# Binder variants against a Paenibacillus guanylyltransferase

The target was adenosylcobinamide-phosphate guanylyltransferase from Paenibacillus.

Target sequence: MIIGITGGHGSGKTSFALSYAAGFGREGLYLSTLHTSLPDGMPDSSRCRWQHLPAGEELPGLLHRINEESNLFRAERRVVVVDSVTSYLAGVHAQLWKKRPEGDNEEYDAIYIEEIAAARKRLQDALLAFQGRLFLITNDPPAYTPFTDPKERRYIIEHAALNRELARRSHQWFRLEAGMPEEVSARRFRG

Starting binder sequence: SKEAIRRFGFRVLNATSKARFDIAAERARREGLSGPAAAPRQMEVFLELRDSYDDEIVSRMLRKLGLSPDDDTPEMRFVREYLRRV

Backbone model:
């Protein structure tokens, strides 16, 4: 079961995701892809106890391991929060950007396009294969123009494609504006 | 096989969670809640249901799996055993 949370920078997505997810389980796993320690201490309560697992680049592999090592009854009582889909892809983009040759290079642009698409596929496959209650934090991707660098444009396209597929497969999808969640998944027509 | 049984067990788990979630969403909607107010109410209702296996939850779970309570299939025998254990 996938629940998605999207919105702009500083919209309160992490605080909402942790508070909302705590209502769905007694054990929480918070998988981070940033190296910063957030939040300062986990929001443990009598209802839900949290564990922070820093994943970084290993997020797809960690999701596969959690899925394979879980028994049915533990998975029934557990929630998993991923913070964030955006920061995973941004990390891959930053790694590939650092490796670029100086100046324009069409051969490297082709390598970049293949590698960012492969990274998106690795994360997408791990998220869709996961068995349990999965809460995904992501951003709305920025707009691009014809003047946007081709590598940056591809990153934006891949991020948007991942968000669309996750939202299509989700049971619930929220957008935060000014710290206020709105369920946008309720707008899907059912015949 | 052991792997096929495990995968079906996770399908039962997911269908049960979705059933509880759908009930919570429907209750919030019947109460006239939308936008920012709906999510907190859905969480409250889900908390009430998260350990429950009442007839409505089980009926919705079976429907999501394409099963009938009268079936004598390996899948339905698994579900009966699962419900006996919870």
């Amino acid at each position: 079961m996938i629940i998605g949370i999207t919105g702009g920078h500083g919209s309160g997505k992490t605080s909402f995701a942790l508070s909302y997810a705590a209502g769905f389980g007694r054990e929480g796993l918070y998988l981070s892809t940033l190296h910063t320690s957030l939040p300062d201490g986990m929001p443990d309560s009598s209802r839900c106890r949290w564990q922070h697992l820093p994943a970084g680049e290993e997020l797809p592999g960690l999701l596969h391991r959690i899925n394979e090592e879980s028994n049915l009854f533990r998975a029934e009582r557990r929630v998993v929060v991923v913070d964030s889909v955006t920061s995973y892809l941004a990390g891959v983009h930053a790694q590939l950007w650092k490796k670029r040759p100086e100046g324009d290079n069409e051969e490297y642009d082709a390598i970049y396009i293949e590698e960012i698409a492969a990274a998106r596929k690795r994360l997408q496959d791990a998220l869709l294969a996961f068995q349990g209650r999965l809460f995904l934090i992501t951003n709305d991707p920025p707009a691009y123009t014809p003047f946007t660098d081709p590598k940056e444009r591809r990153y934006i396209i891949e991020h948007a494609a991942l968000n669309r597929e996750l939202a299509r497969r989700s049971h619930q999808w929220f957008r935060l504006e000014a710290g206020m969640p709105e369920e946008v998944s309720a707008r899907r027509f059912r015949g | 096989s052991k792997e096929a049984i495990r995968r079906f067990g996770f399908r039962v788990l997911n269908a049960t969670s979705k059933a509880r979630f759908d009930i919570a969403a429907e209750r919030a909607r019947r109460e006239g809640l939308s936008g920012p107010a709906a999510a907190p109410r859905q969480m409250e209702v889900f908390l009430e249901l998260r350990d429950s296996y009442d007839d409505e939850i089980v009926s919705r779970m079976l429907r999501k799996l394409g099963l009938s309570p009268d079936d004598d299939t390996p899948e339905m025998r698994f579900v009966r055993e699962y419900l006996r254990r919870v």

All structures and outcomes here reflect a computational model's view of the interface, and none was measured in a lab.

## Mutant 1: R50A

R50, on the binder's second helix, lay against target R26, placing like charges close together. Swapping it for alanine left predicted affinity about the same. The mutant could not be placed reliably on the target, but lost packing may have offset any relief from repulsion. The starting design remained the running best.

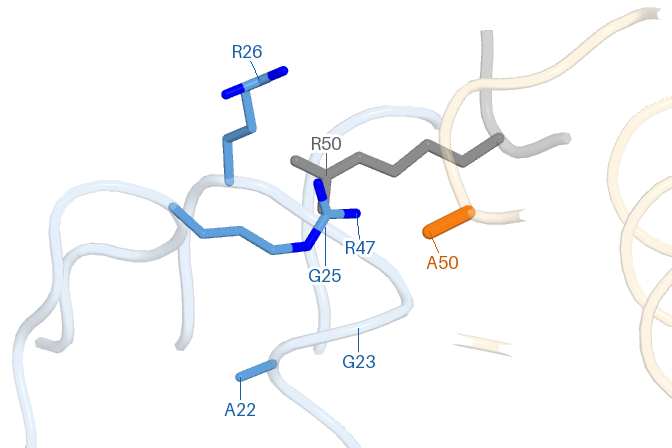
R50A near target A22, G23, G25, R26 and R47, with the old side chain in gray, the new one in orange and target residues in blue. Each close-up shows one of several predicted models, with close polar atoms joined by dashes; a bond that most other predictions lack is treated as absent in the text.

## Mutant 2: R6S

On the binder's first helix, R6 hydrogen-bonded to the backbone of target N67, E68 and S70. With serine there, predicted affinity fell. The new contacts were uncertain, though serine was probably too short to reach the backbone oxygens available to arginine.

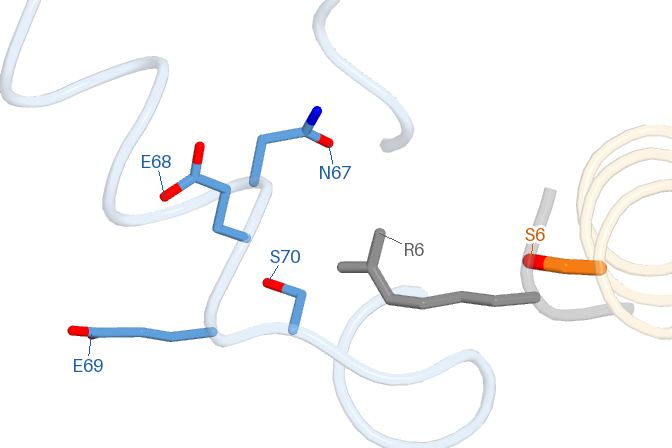
R6S beside target N67, E68, E69 and S70.

## Mutant 3: F10Y/R50Y

Tyrosine replaced both binder F10, which rested on target S70, L72, A75 and Q131 from helix 1, and binder R50, next to target R26. The calculation disfavored the pair and gave no dependable binding geometry. Burying a hydroxyl at position 10 could have been costly, but the two swaps were not tested separately.

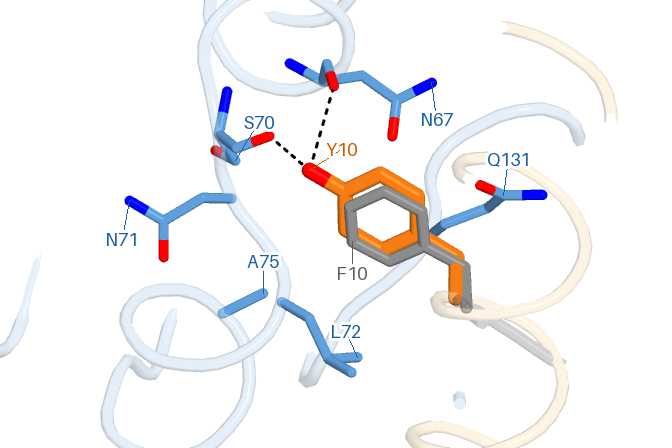
F10Y with target N67, S70, N71, L72, A75 and Q131.

## Mutant 4: N14Q/F78K

Binder N14, on helix 1, hydrogen-bonded to target Q131, while binder F78, on helix 4, only grazed target L72. Lengthening the amide and exchanging the ring for lysine made a poorer predicted binder. Its placement was unclear. Either a displaced hydrogen bond or a charge beside the leucine might have been responsible.

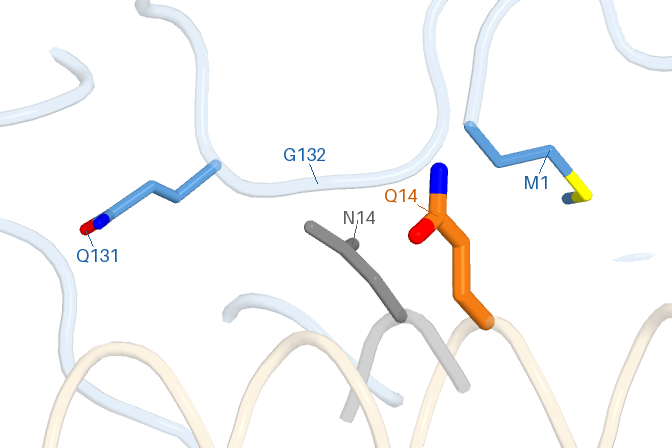
N14Q alongside target M1, Q131 and G132.

## Mutant 5: S17L

S17, on binder helix 1, sat against target M1 and hydrogen-bonded to target R133. Leucine here was computed to be unfavorable. No trustworthy arrangement emerged, but leucine lacks the hydroxyl for that bond, and its bulk may also have crowded the site.

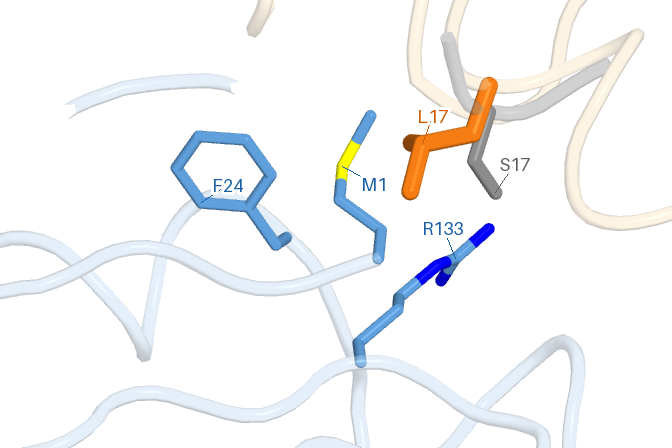
S17L among target M1, F24 and R133.

## Mutant 6: A39S/Q42R

Both swaps lay on binder helix 2, where A39 touched target F16 and Y20, and Q42 hydrogen-bonded to target Y20 and Q172. Predicted affinity dropped, and the docking was uncertain. Serine may have suited the aromatic surface poorly, or arginine may have failed to reproduce the glutamine's hydrogen bonds.

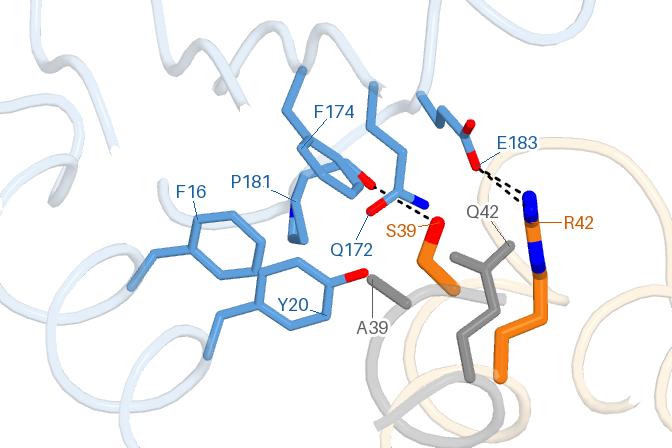
A39S and Q42R with target F16, Y20, Q172, F174, P181 and E183.

## Mutant 7: L13K

Binder L13 leaned from helix 1 onto target A75 and E76. The lysine mutant was disfavored by the calculation, which left its contacts unresolved. Although lysine could in principle pair with E76, the result suggested that leucine's branched, nonpolar surface was more useful here.

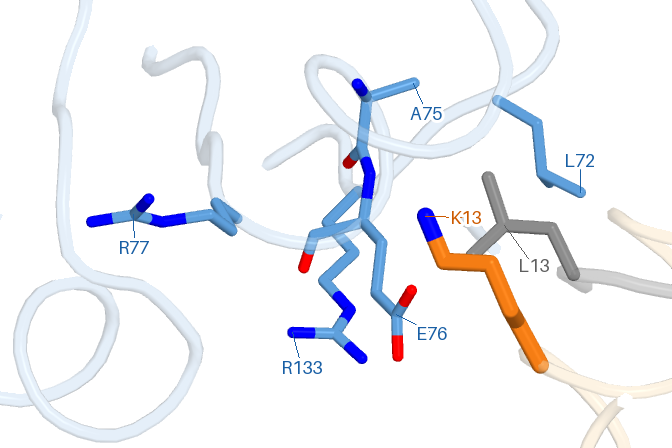
L13K near target L72, A75, E76, R77 and R133.

## Mutant 8: F10H

This swap put histidine in place of the binder phenyl ring that covered target S70, L72, A75 and Q131. The result was a poorer predicted binder with no well-defined position on the target. One plausible cost was taking histidine's polar ring nitrogens out of water without supplying hydrogen-bond partners.

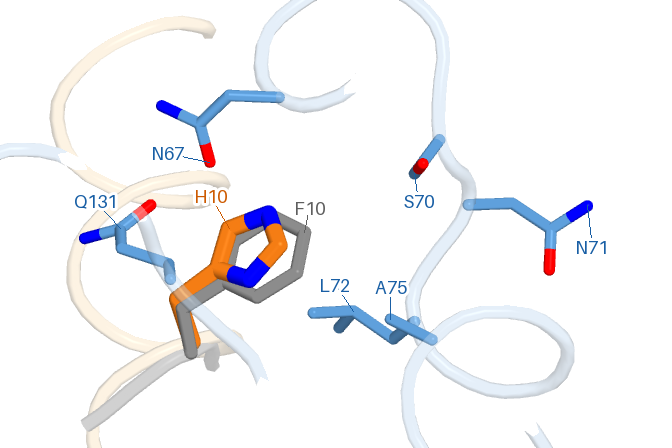
F10H beside target N67, S70, N71, L72, A75 and Q131.

## Mutant 9: S17Q/K18Y

These neighbors on binder helix 1 both touched target M1; S17 also bonded to target R133, and K18 lay along target H171. Glutamine and tyrosine together lowered predicted affinity. The new interface could not be read with confidence. Crowding at position 17 would fit the S17L result, although the tyrosine may have contributed too.

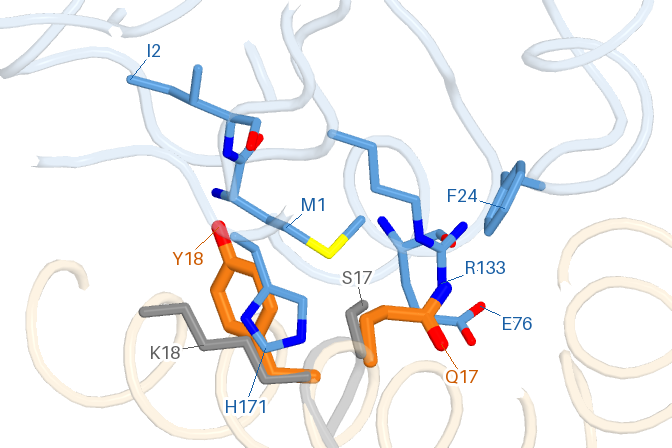
S17Q and K18Y, with the mutant laid onto the earlier design's pose, near target M1, I2, F24, E76, R133 and H171.

## Mutant 10: K18E/R50T

Binder K18, against target M1 and H171, had its charge reversed, while binder R50, against target R26, became threonine. The combination was computed to be unfavorable, so the starting design was still the running best. There were no reliable contacts to explain the loss. The tolerance of R50A cast some suspicion on K18E, but threonine suits a helix less well than alanine does.

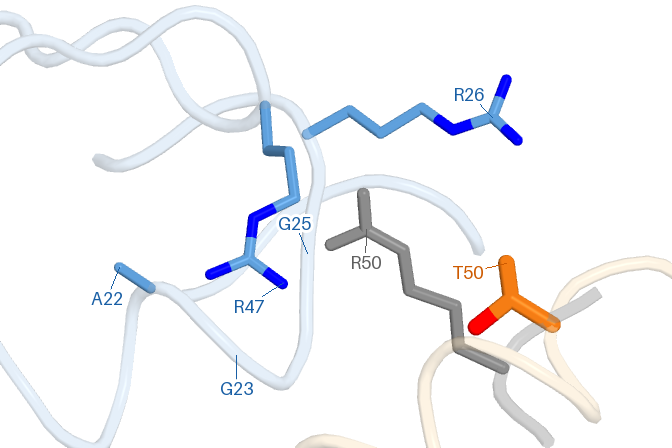
R50T with target A22, G23, G25, R26 and R47.

## Mutant 11: A39L

A39 offered only a methyl group from binder helix 2 to target F16 and Y20. When it became leucine, predicted affinity rose. L39 kept those contacts and extended to target F174 and P181, probably filling a hydrophobic patch that alanine had left partly uncovered. That apparently outweighed the loss of binder Q42's hydrogen bond to target Y20 and of binder F10's contact with target S70. A39L was carried forward as the running best.

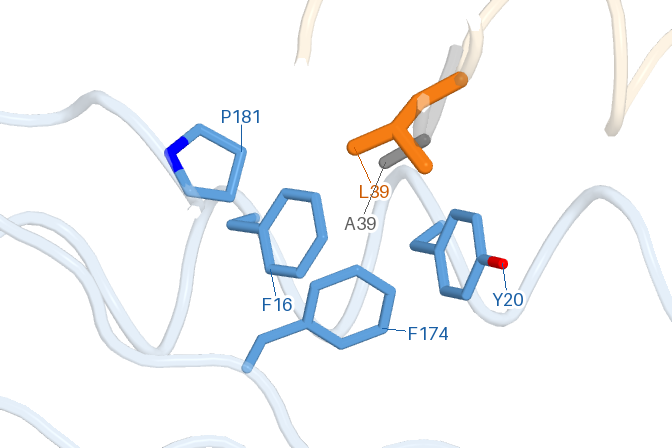
A39L against target F16, Y20, F174 and P181.

## Mutant 12: G9L/D51Y

Binder G9, on helix 1, made only glancing contact with target L72, and binder D51, in the loop after helix 2, formed a salt bridge with target R26. With leucine and tyrosine in their places, predicted affinity fell sharply. No convincing complex was obtained. Removing the acidic partner of R26 and adding bulk where glycine had sat were both plausible causes.

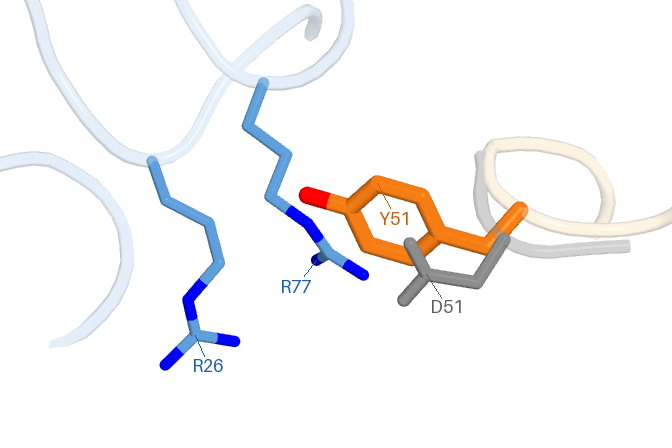
D51Y near target R26 and R77.

## Mutant 13: R6T

In the running best, binder R6 hydrogen-bonded to the backbone of target N67 and S70. Threonine in its place was disfavored by the calculation. T6 made no persistent contact with the target, which, together with the serine result, suggested that a short hydroxyl side chain could not substitute for arginine's reach.

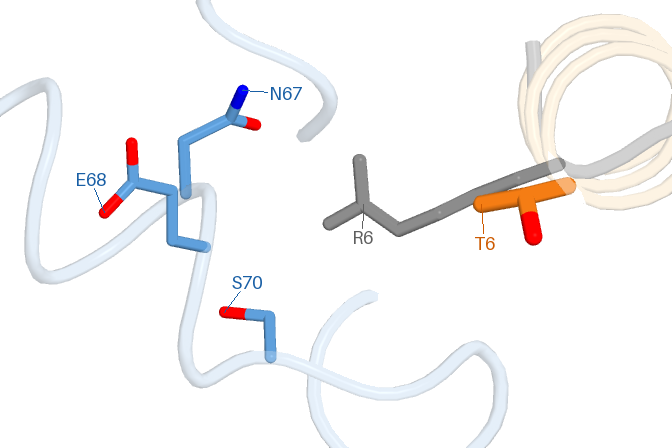
R6T alongside target N67, E68 and S70.

## Mutant 14: P40H/F46M

On binder helix 2, P40 had no lasting contact with the target, and F46 rested on target F24. The double mutant was a far better predicted binder. M46 touched target G23 as well as F24, while H40 stayed off the interface. Helix 1 contacts changed too: binder R6 gained a hydrogen bond to target Q131, and binder F10 and L13 reached target G132 and R133, respectively. Binder F21, however, lost target M1, I3 and F24.

Flexible methionine may have fitted more closely than the rigid ring, and removing proline may have steadied the helix, but neither swap was tested alone. Both joined A39L in the running best.

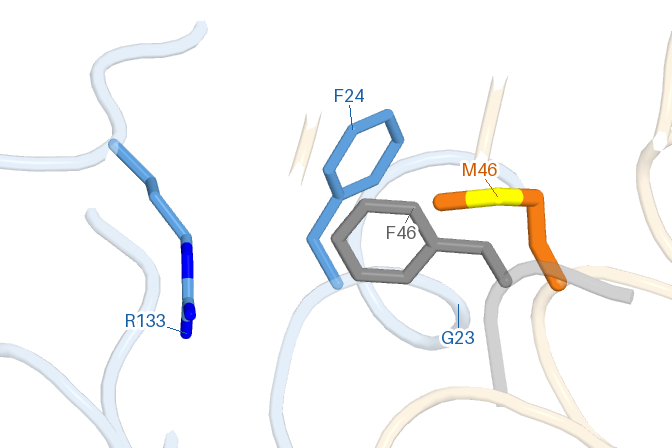
F46M with target G23, F24 and R133.

## Mutant 15: R50N

Binder R50 now hydrogen-bonded to the backbone of target A22 and R47 and lay across target G23 and R26, still close to the latter's positive charge. Asparagine was computed to be unfavorable. N50 bonded to the backbone of target A22 and G25 and touched G23 and G25, while binder L47 and Y53 gained contacts with target R47 and E76, respectively. These contacts did not explain the decline; asparagine's low helix propensity, compared with arginine or alanine, might.

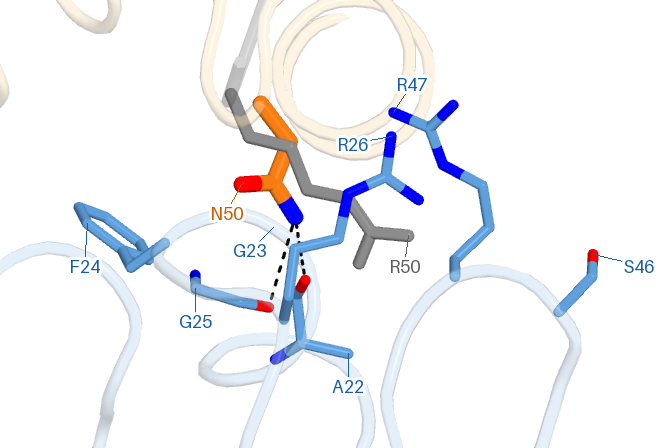
R50N among target A22, G23, F24, G25, R26, S46 and R47.

## Mutant 16: F10T

The ring of binder F10 now covered target L72, A75, Q131 and G132. Swapping it for threonine left predicted affinity essentially level, and the running best kept phenylalanine. T10 touched only Q131. Binder R6 also settled against target Q131 but lost its bond to S70, and binder L13 parted from target R133. The thinner contacts did not account for the tolerance, though it suggested that a ring was dispensable in this background.

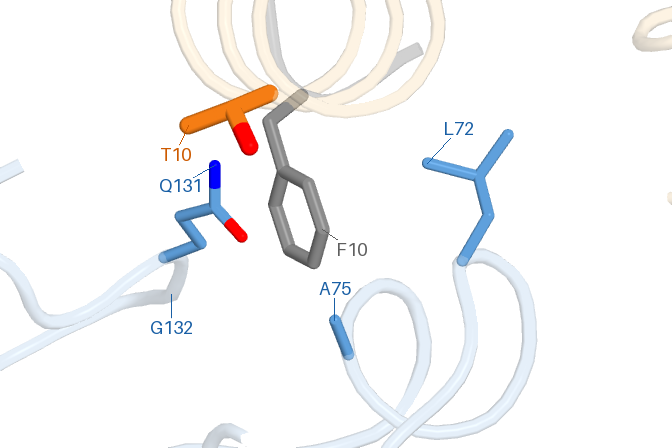
F10T beside target L72, A75, Q131 and G132.

## Mutant 17: F21I

In the running best, F21 on binder helix 1 touched only target Q172. The calculation favored isoleucine there. I21 retained Q172 and added target F24, so the compact, branched side chain probably fitted this space better than the ring had. Binder R50 also gained contact with target F24, and binder L47 traded target A22 for R47. F21I was added to the running best.

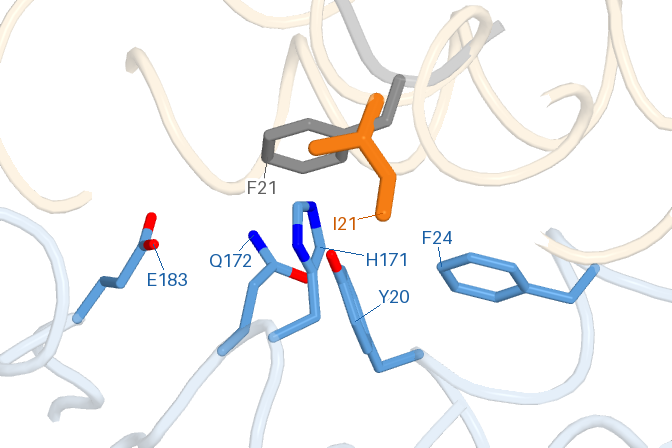
F21I near target Y20, F24, H171, Q172 and E183.

## Mutant 18: R50M

Binder R50 lay along target G23 through R26, near the like charge of R26, and hydrogen-bonded to the backbone of target A22, G25 and R47. Methionine was neither favored nor disfavored by the calculation and was not kept. M50 rested against target F24, G25, R26 and R47, perhaps balancing lost hydrogen bonds with relief from repulsion. Elsewhere, binder D51 came near the like charge of target E76, and binder S17 lost contact with target F24.

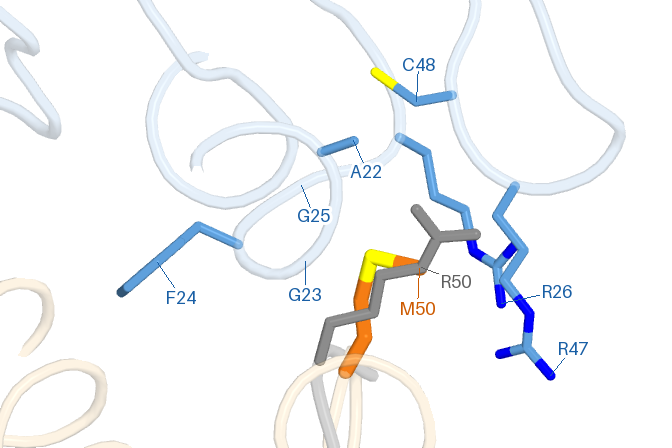
R50M with target A22, G23, F24, G25, R26, R47 and C48.

## F21I/A39L/P40H/F46M and what the target wants

The best design overall carried F21I/A39L/P40H/F46M. It was a far better predicted binder than the start, and its interface was modelled with confidence.

Final binder sequence: SKEAIRRFGFRVLNATSKARIDIAAERARREGLSGPAALHRQMEVMLELRDSYDDEIVSRMLRKLGLSPDDDTPEMRFVREYLRRV

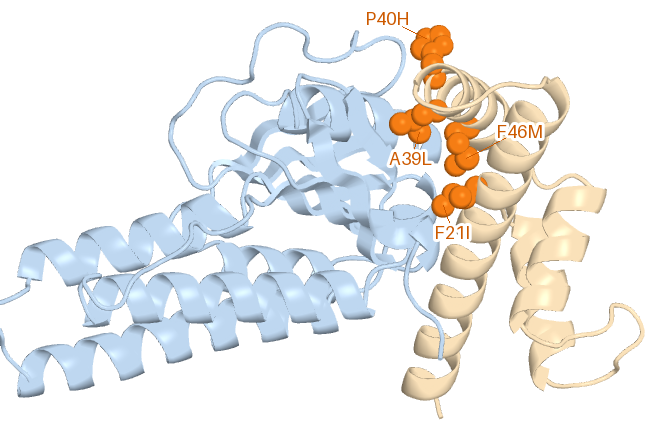
The whole final complex, with the target in pale blue, the binder in pale orange and the side chains that differ from the start as orange spheres.

Binder helices 1 and 2 carried most of the modelled interface, while F78, Y82, R85 and V86 at the binder's C-terminal end covered target L72, F73 and E76.

The predictions favored aliphatic side chains against the target's aromatic surfaces: leucine at binder position 39 for target F16, F174 and P181, and isoleucine at 21 for target F24. They also favored methionine at 46, over target G23 and F24, in combination with histidine replacing proline at 40.

Along binder helix 1, they favored a long hydrogen-bond donor, arginine, at 6, nonpolar leucine at 13, and a small serine at 17 to bond with target R133. Position 10 accepted phenylalanine or, in a later background, threonine. On helix 2, position 50 accepted arginine, alanine or methionine, all good helix formers, and removing its charge brought no predicted gain.

The swaps to avoid, by these calculations, were serine or threonine at binder position 6, histidine at 10, lysine at 13, leucine at 17 and asparagine at 50. The predictions also leaned toward keeping binder G9, N14, K18, Q42, F78 and the D51 salt bridge to target R26, although that evidence came only from paired swaps.